The target was an iron-sulfur cluster biosynthesis family protein from Bacillaceae, or possibly one domain of it. Its site comprised a helical stretch, the residues leading into and out of it, and a loop from farther along the chain. The binder was a nanobody, numbered here sequentially along its chain and not by an antibody scheme.

Target sequence: MNIQITKSAFSELSNRSNTFLDNYLSLKYDIDGCGCVVSGVIHLVEVELTEIEESLVLAKSNLPNVKVVYERQYEWVYDDDMLIDYESKVNSFILKSSNQIFNPRMKFIQEG

Starting nanobody: EVQLVESGGGLVQAGGSLRLSCVASGITISDDIMAWYRQPPGNERDWVATIYRSRINYADSVKGRFTVSRDNAKNTLYLQMNSLEPEDTATYYCWDFDYDIWGQGTLVTVSS

A model of the two together, with the target as the first chain:
Amino acid sequence: MNIQITKSAFSELSNRSNTFLDNYLSLKYDIDGCGCVVSGVIHLVEVELTEIEESLVLAKSNLPNVKVVYERQYEWVYDDDMLIDYESKVNSFILKSSNQIFNPRMKFIQEG
Amino acid sequence: EVQLVESGGGLVQAGGSLRLSCVASGITISDDIMAWYRQPPGNERDWVATIYRSRINYADSVKGRFTVSRDNAKNTLYLQMNSLEPEDTATYYCWDFDYDIWGQGTLVTVSS
């Protein structure tokens, strides 16, 4: 997976978190609300990791200082080329590709 | 004309220090995401460090030896390189993410 992070997304992450560049950003596919694997919701979660576990895959980022991981078991959810953007009008992150919008209102969650 | 111009490269002995400059013209870099990259002979460009506002991140290979700073009044980005090793031999480039422009590079050679 290649992931592009826009200037607006980077700036908003910087405003919300003093630590996200020291940590990992995880794309987490949450299915708990419906129990249906194809109906999951994706969150952006800041996580502290000392190493990348086998259940996680490191994405190639256009900003090498922004480390992004995703769950190996849910790789089928994503496209090969992904984009994280931020829309200030709705105060939300956007996860998309050239083909589809994965989450137009993606939450950023900081796990302490 | 918009350009970035690196300078300050040269030949230095192992354990020595150099300070590189990247002067921007035609744009103001004070609020841009800026980075240093390096290209060792015969290899691909490697990320060295990124700066955005007061936030600076370094590649593990240079952390503790290299320091990035920015002088907004001079529209200039700096890379202070200390404790240089032969493996630091490369052409060093500055990059402006916001405009997606590169400098021409400055060669640093570290002799053993």

On the target, the helical part presented Lys7, Phe10, Ser11, Ser14 and Asn15. Around it lay Ile5 in a strand and the loop residues Thr6, Phe20, Leu21 and Asn62 through Asn65. Every structure and outcome below was computed, and none was measured in a laboratory. Each variant made one replacement in the best design so far and was compared with that design.

## Variant 1: Y52F

Y52F was predicted to reduce binding sharply. In the binder's CDR2, Tyr52 had rested against the target's Lys7, Phe10 and Ser11 and formed a hydrogen bond with Ser11. Phenylalanine kept the packing but lacked the hydroxyl for that bond, and the binder's Asn57 also lost its packing on the target's Asn65. These losses may have mattered in this setting, though they did not clearly explain so large a drop.

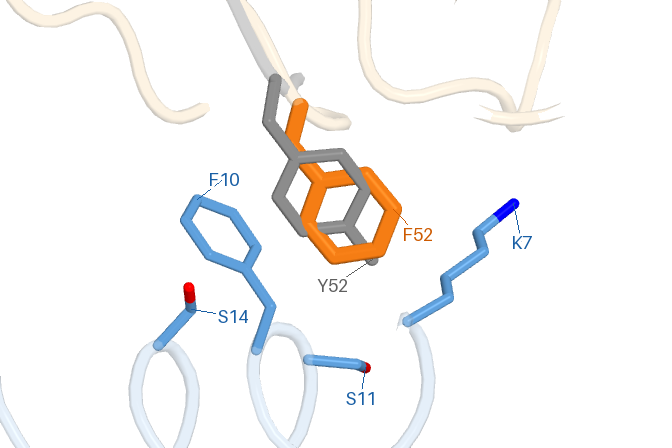
Y52F is shown with the old side chain in gray, the new one in orange and the target's Lys7, Phe10, Ser11 and Ser14 in blue. Only one of the repeated predictions is pictured each time, with dashes for its possible hydrogen bonds; the description keeps to bonds found in a majority of the models.

## Variant 2: T50M

T50M improved predicted binding to the target. Thr50, in CDR2, had touched only the target's Asn65, whereas methionine reached Phe10 as well. A longer, flexible, nonpolar side chain suits an aromatic neighbor, and this probably outweighed the loss of packing between the binder's Asn57 and the target's Asn65. T50M was carried forward.

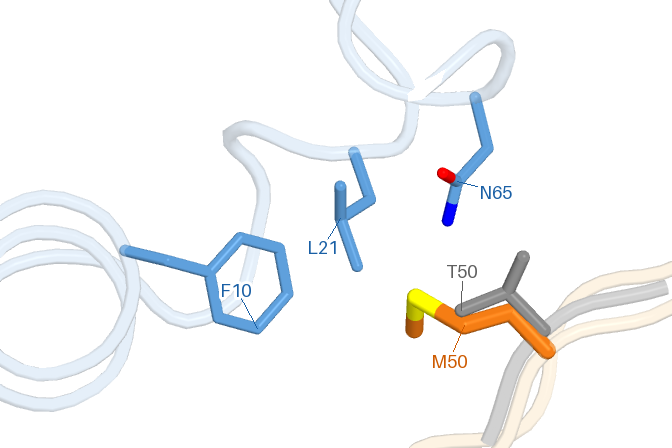
T50M is shown with the target's Phe10, Leu21 and Asn65.

## Variant 3: D98G

After D98G, the binder showed a large loss in computed affinity. Asp98, in CDR3, had packed against the target's Lys7 and formed a salt bridge with it. With glycine, no reliable bound arrangement emerged, so there were no new contacts to read. Removing the lysine's charge partner was a likely cause, perhaps along with added loop flexibility.

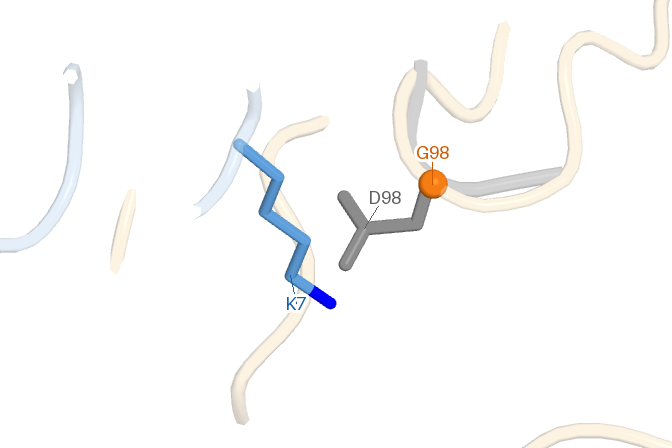
D98G is shown with the target's Lys7.

## Variant 4: W95S

W95S yielded a much looser binder in the prediction. Trp95, in CDR3, had lain against the target's Leu63, while serine made no consistent contact with the target. The small polar side chain presumably could not cover the leucine as the broad indole ring had.

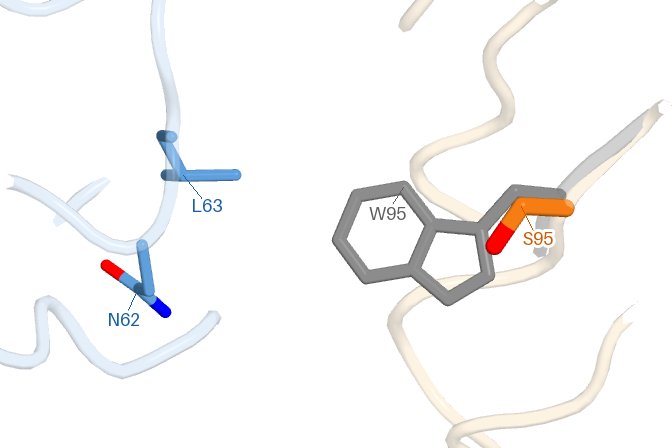
W95S is shown with the target's Asn62 and Leu63.

## Variant 5: F97G

For F97G, the prediction was a steep fall in binding. Phe97, also in CDR3, had touched both Lys7 and Leu63 of the target, joining the helix and loop portions of the site. The glycine variant could not be placed on the target with confidence, which suggested that the ring helped to seat the nanobody.

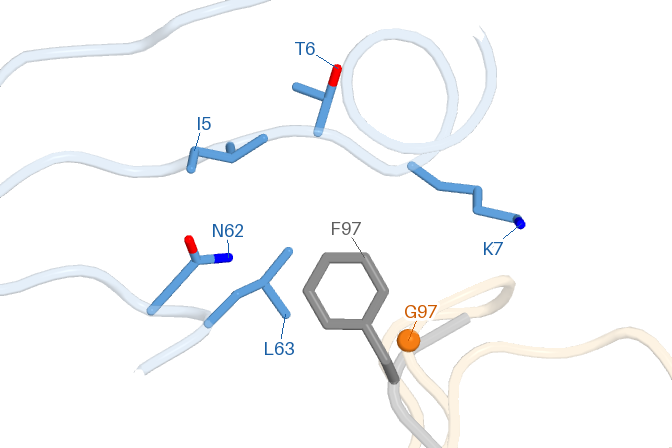
F97G is shown with the target's Ile5, Thr6, Lys7, Asn62 and Leu63.

## Variant 6: N57D

N57D strengthened modelled binding. Asn57, in CDR2, had packed against the target's Leu21 and hydrogen-bonded to Asn65. Aspartate kept both interactions and added packing on Asn65. It is nearly the same size as asparagine, and its carboxylate may have been a better hydrogen-bond acceptor for the target residue. The best design so far became T50M+N57D.

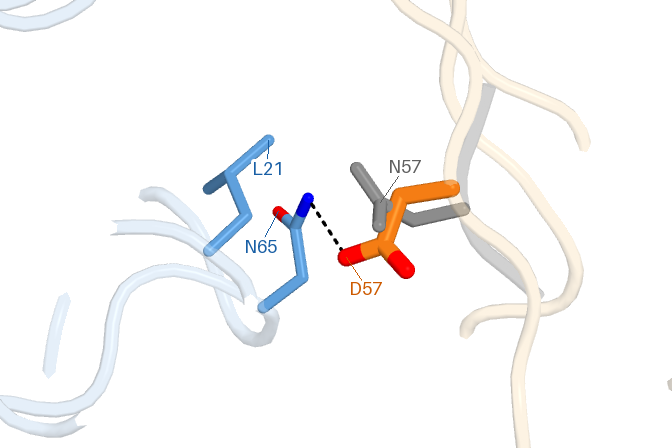
N57D is shown with the target's Leu21 and Asn65.

## Variant 7: Y52F

After Y52F, now made on T50M+N57D, predicted affinity was about level with the best design so far. Phenylalanine again held on to the target's Lys7, Phe10 and Ser11, while giving up the hydrogen bond to Ser11 and a contact with Ser14.

The same replacement had been very costly in the starting design, so the value of the hydroxyl appeared to depend on its surroundings. Met50 and Asp57 may have steadied CDR2 enough to spare it, although their contributions to this tolerance were not separated. Tyr52 was retained.

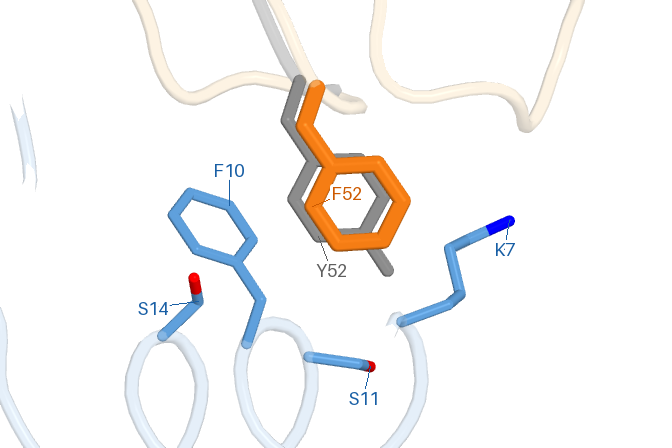
Y52F is shown with the target's Lys7, Phe10, Ser11 and Ser14.

## Variant 8: S54T

S54T yielded a binder computed to be roughly equivalent to the best design so far. Neither serine nor threonine at this CDR2 position made lasting contact with the target, so the extra methyl group apparently had nothing to engage. Ser54 stayed.

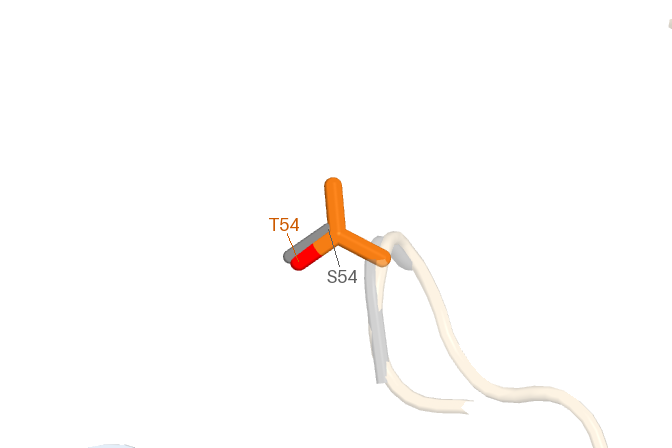
S54T is shown with no target residue close enough to be drawn.

## Variant 9: W95M

The prediction for W95M was reduced binding. Methionine failed to maintain the contact that Trp95 had made with the target's Leu63, and the binder's nearby Phe97 came away from the target's Thr6 and Lys7. Nonpolar character alone seemed insufficient here. The tryptophan may have both covered the leucine and supported the phenylalanine.

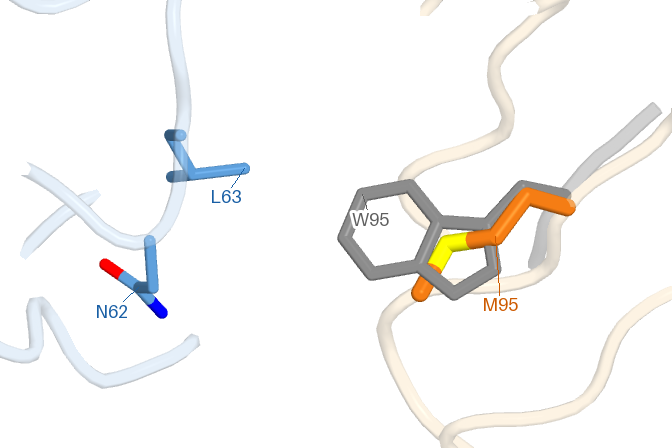
W95M is shown with the target's Asn62 and Leu63.

## Variant 10: T28D

T28D left predicted binding essentially unmoved. Thr28, in CDR1, had no stable contact with the target, and aspartate gained none. The added negative charge probably lay too far from a partner to count, and it was not kept.

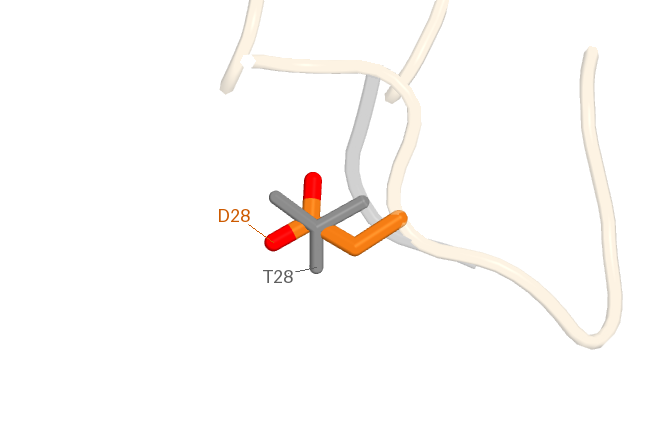
T28D is shown with no target residue within drawing range.

## Variant 11: W95I

After W95I, modelled affinity fell far below that of the best design so far. As with methionine, position 95 lost the target's Leu63, and the binder's Phe97 lost the target's Thr6 and Lys7. Serine, methionine and isoleucine had all fallen short, which pointed to a need for the reach and flat surface of tryptophan.

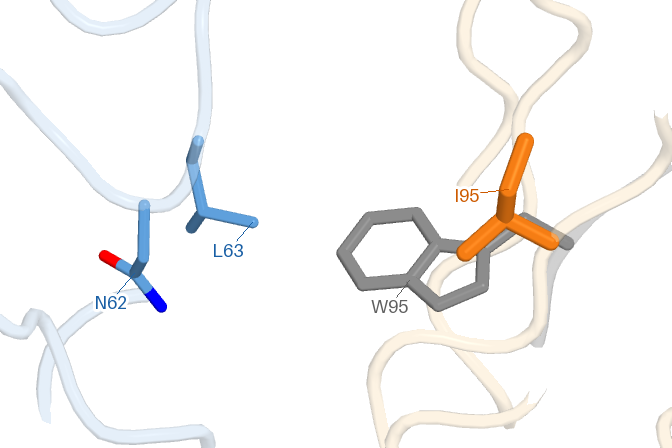
W95I is shown with the target's Asn62 and Leu63.

## Variant 12: D31P

D31P yielded a far weaker binder by computation. Asp31, in CDR1, had used its backbone to hydrogen-bond to the target's Lys7, and proline made no dependable target contact. The binder's Ile33 and Tyr52 also lost Lys7, while Met50 moved from the target's Phe10 to Leu63. A new salt bridge from the binder's Arg55 to the target's Asp22 did not compensate. Proline restricts backbone geometry, so it may have reshaped CDR1 and shifted the wider interface.

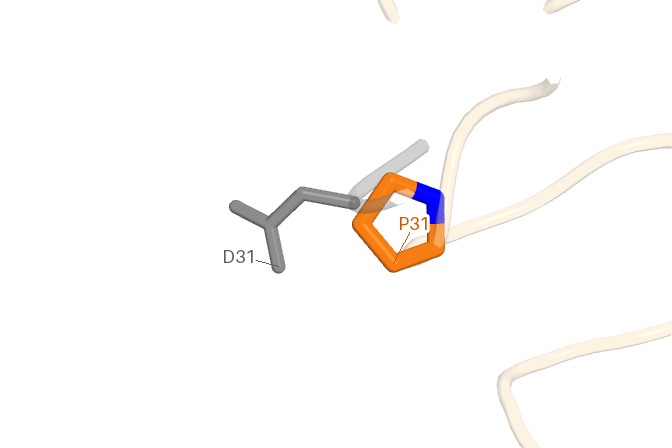
D31P is shown with no target residue near enough to appear.

## Variant 13: R55K

For R55K, the prediction was little or no change in binding. Arg55, in CDR2, had hydrogen-bonded to the backbone of the target's Ser14, Ser17 and Asn18 and packed against Ser14, Phe20 and Leu21. Lysine preserved the packing without those bonds, suggesting that they gave little net benefit. Such bonds must repay the cost of displacing water from both partners. The replacement was not adopted.

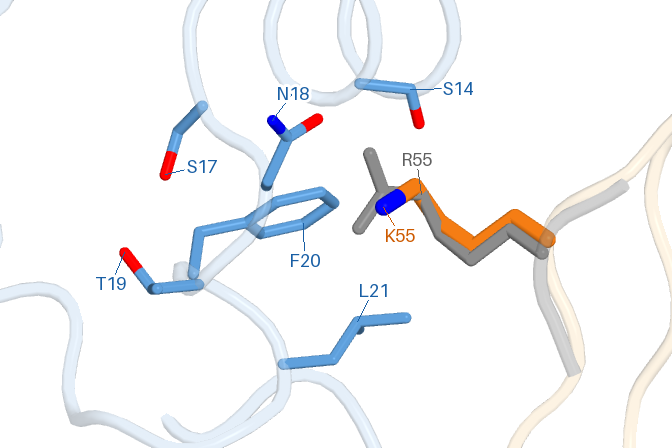
R55K is shown with the target's Ser14, Ser17, Asn18, Thr19, Phe20 and Leu21.

## Variant 14: D57L

D57L severely impaired predicted binding. Aspartate had touched the target's Leu21 and Asn65 and hydrogen-bonded to the latter, whereas the leucine variant gave no trustworthy model of the complex. Leucine might have suited Leu21, but its side chain could not hydrogen-bond to Asn65. Taken with N57D, this suggested that the position needed a compact polar group.

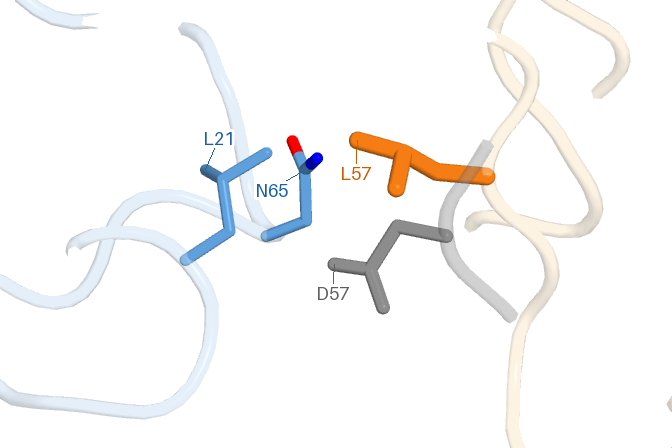
D57L is shown with the target's Leu21 and Asn65.

## Variant 15: D98Q

After D98Q, the binder showed a large drop in expected affinity. Glutamine still touched the target's Lys7 but, being neutral, could not form the salt bridge. The binder's Asp31, Ile33 and Tyr52 all lost their contacts with that lysine, and a salt bridge gained between the binder's Arg55 and the target's Asp22 did not make up for it. Together with D98G, this implied that the negative charge held Lys7 where several binder residues could engage it.

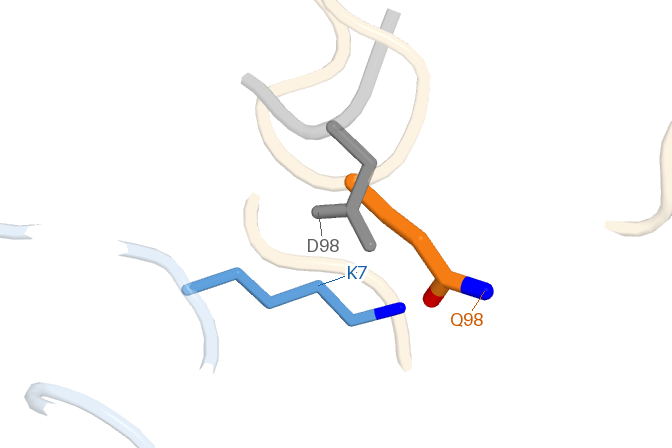
D98Q is shown with the target's Lys7.

## Variant 16: R55L

R55L yielded a tighter binder in the prediction. Leucine gave up the arginine's hydrogen bonds to the target backbone and its contact with Ser14, but kept Phe20 and Leu21 and added Phe10. These three target residues formed a hydrophobic patch that plausibly suited a branched nonpolar side chain better than a charged one. This agreed with R55K, where the hydrogen bonds had also appeared dispensable. R55L was carried forward.

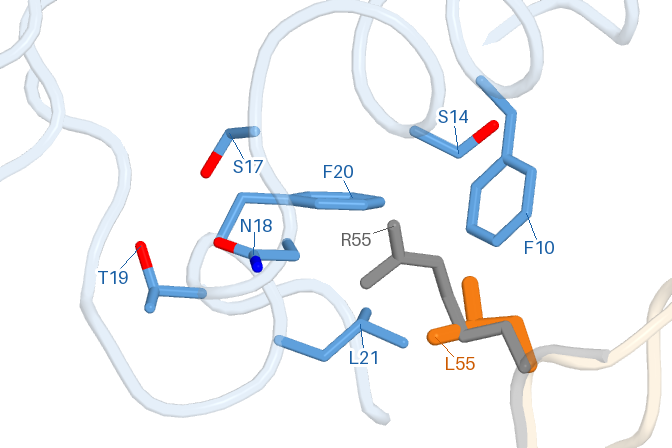
R55L is shown with the target's Phe10, Ser14, Ser17, Asn18, Thr19, Phe20 and Leu21.

## The final design

The best design overall was T50M+N57D+R55L, with all three replacements in CDR2. It was predicted to bind far better than the starting nanobody, and its interface was modelled with confidence.

Final nanobody: EVQLVESGGGLVQAGGSLRLSCVASGITISDDIMAWYRQPPGNERDWVAMIYRSLIDYADSVKGRFTVSRDNAKNTLYLQMNSLEPEDTATYYCWDFDYDIWGQGTLVTVSS

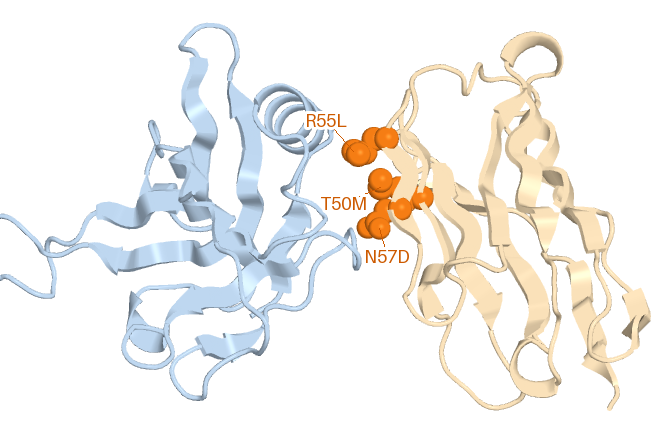
The whole final complex is shown with the target in pale blue, the binder in pale orange and the side chains that differ from the start as orange spheres.

## What the target wanted

The predictions favored surrounding the target's Lys7 with a negative charge at binder position 98, an aromatic ring at 97 and a backbone at 31 able to hydrogen-bond to it. Beside the target's Leu63, they favored tryptophan at binder position 95.

In CDR2, they favored nonpolar side chains against the target's hydrophobic patch: Met50 on Phe10, and Leu55 on Phe10, Phe20 and Leu21. Binder position 57 did best with aspartate facing the target's Asn65. At binder position 52, tyrosine was the safer choice, since phenylalanine was tolerated in only one of two settings.

The binder's Ile33 also packed on the target's Lys7 and Phe10, and its framework residues Tyr37 and Trp47 met the target's Pro64, but none of the three was varied. The replacements at binder positions 28 and 54, away from the interface, brought no predicted gain. The predictions argued against neutralizing Asp98, shrinking Trp95, stripping the ring from Phe97, or placing proline at 31 or leucine at 57.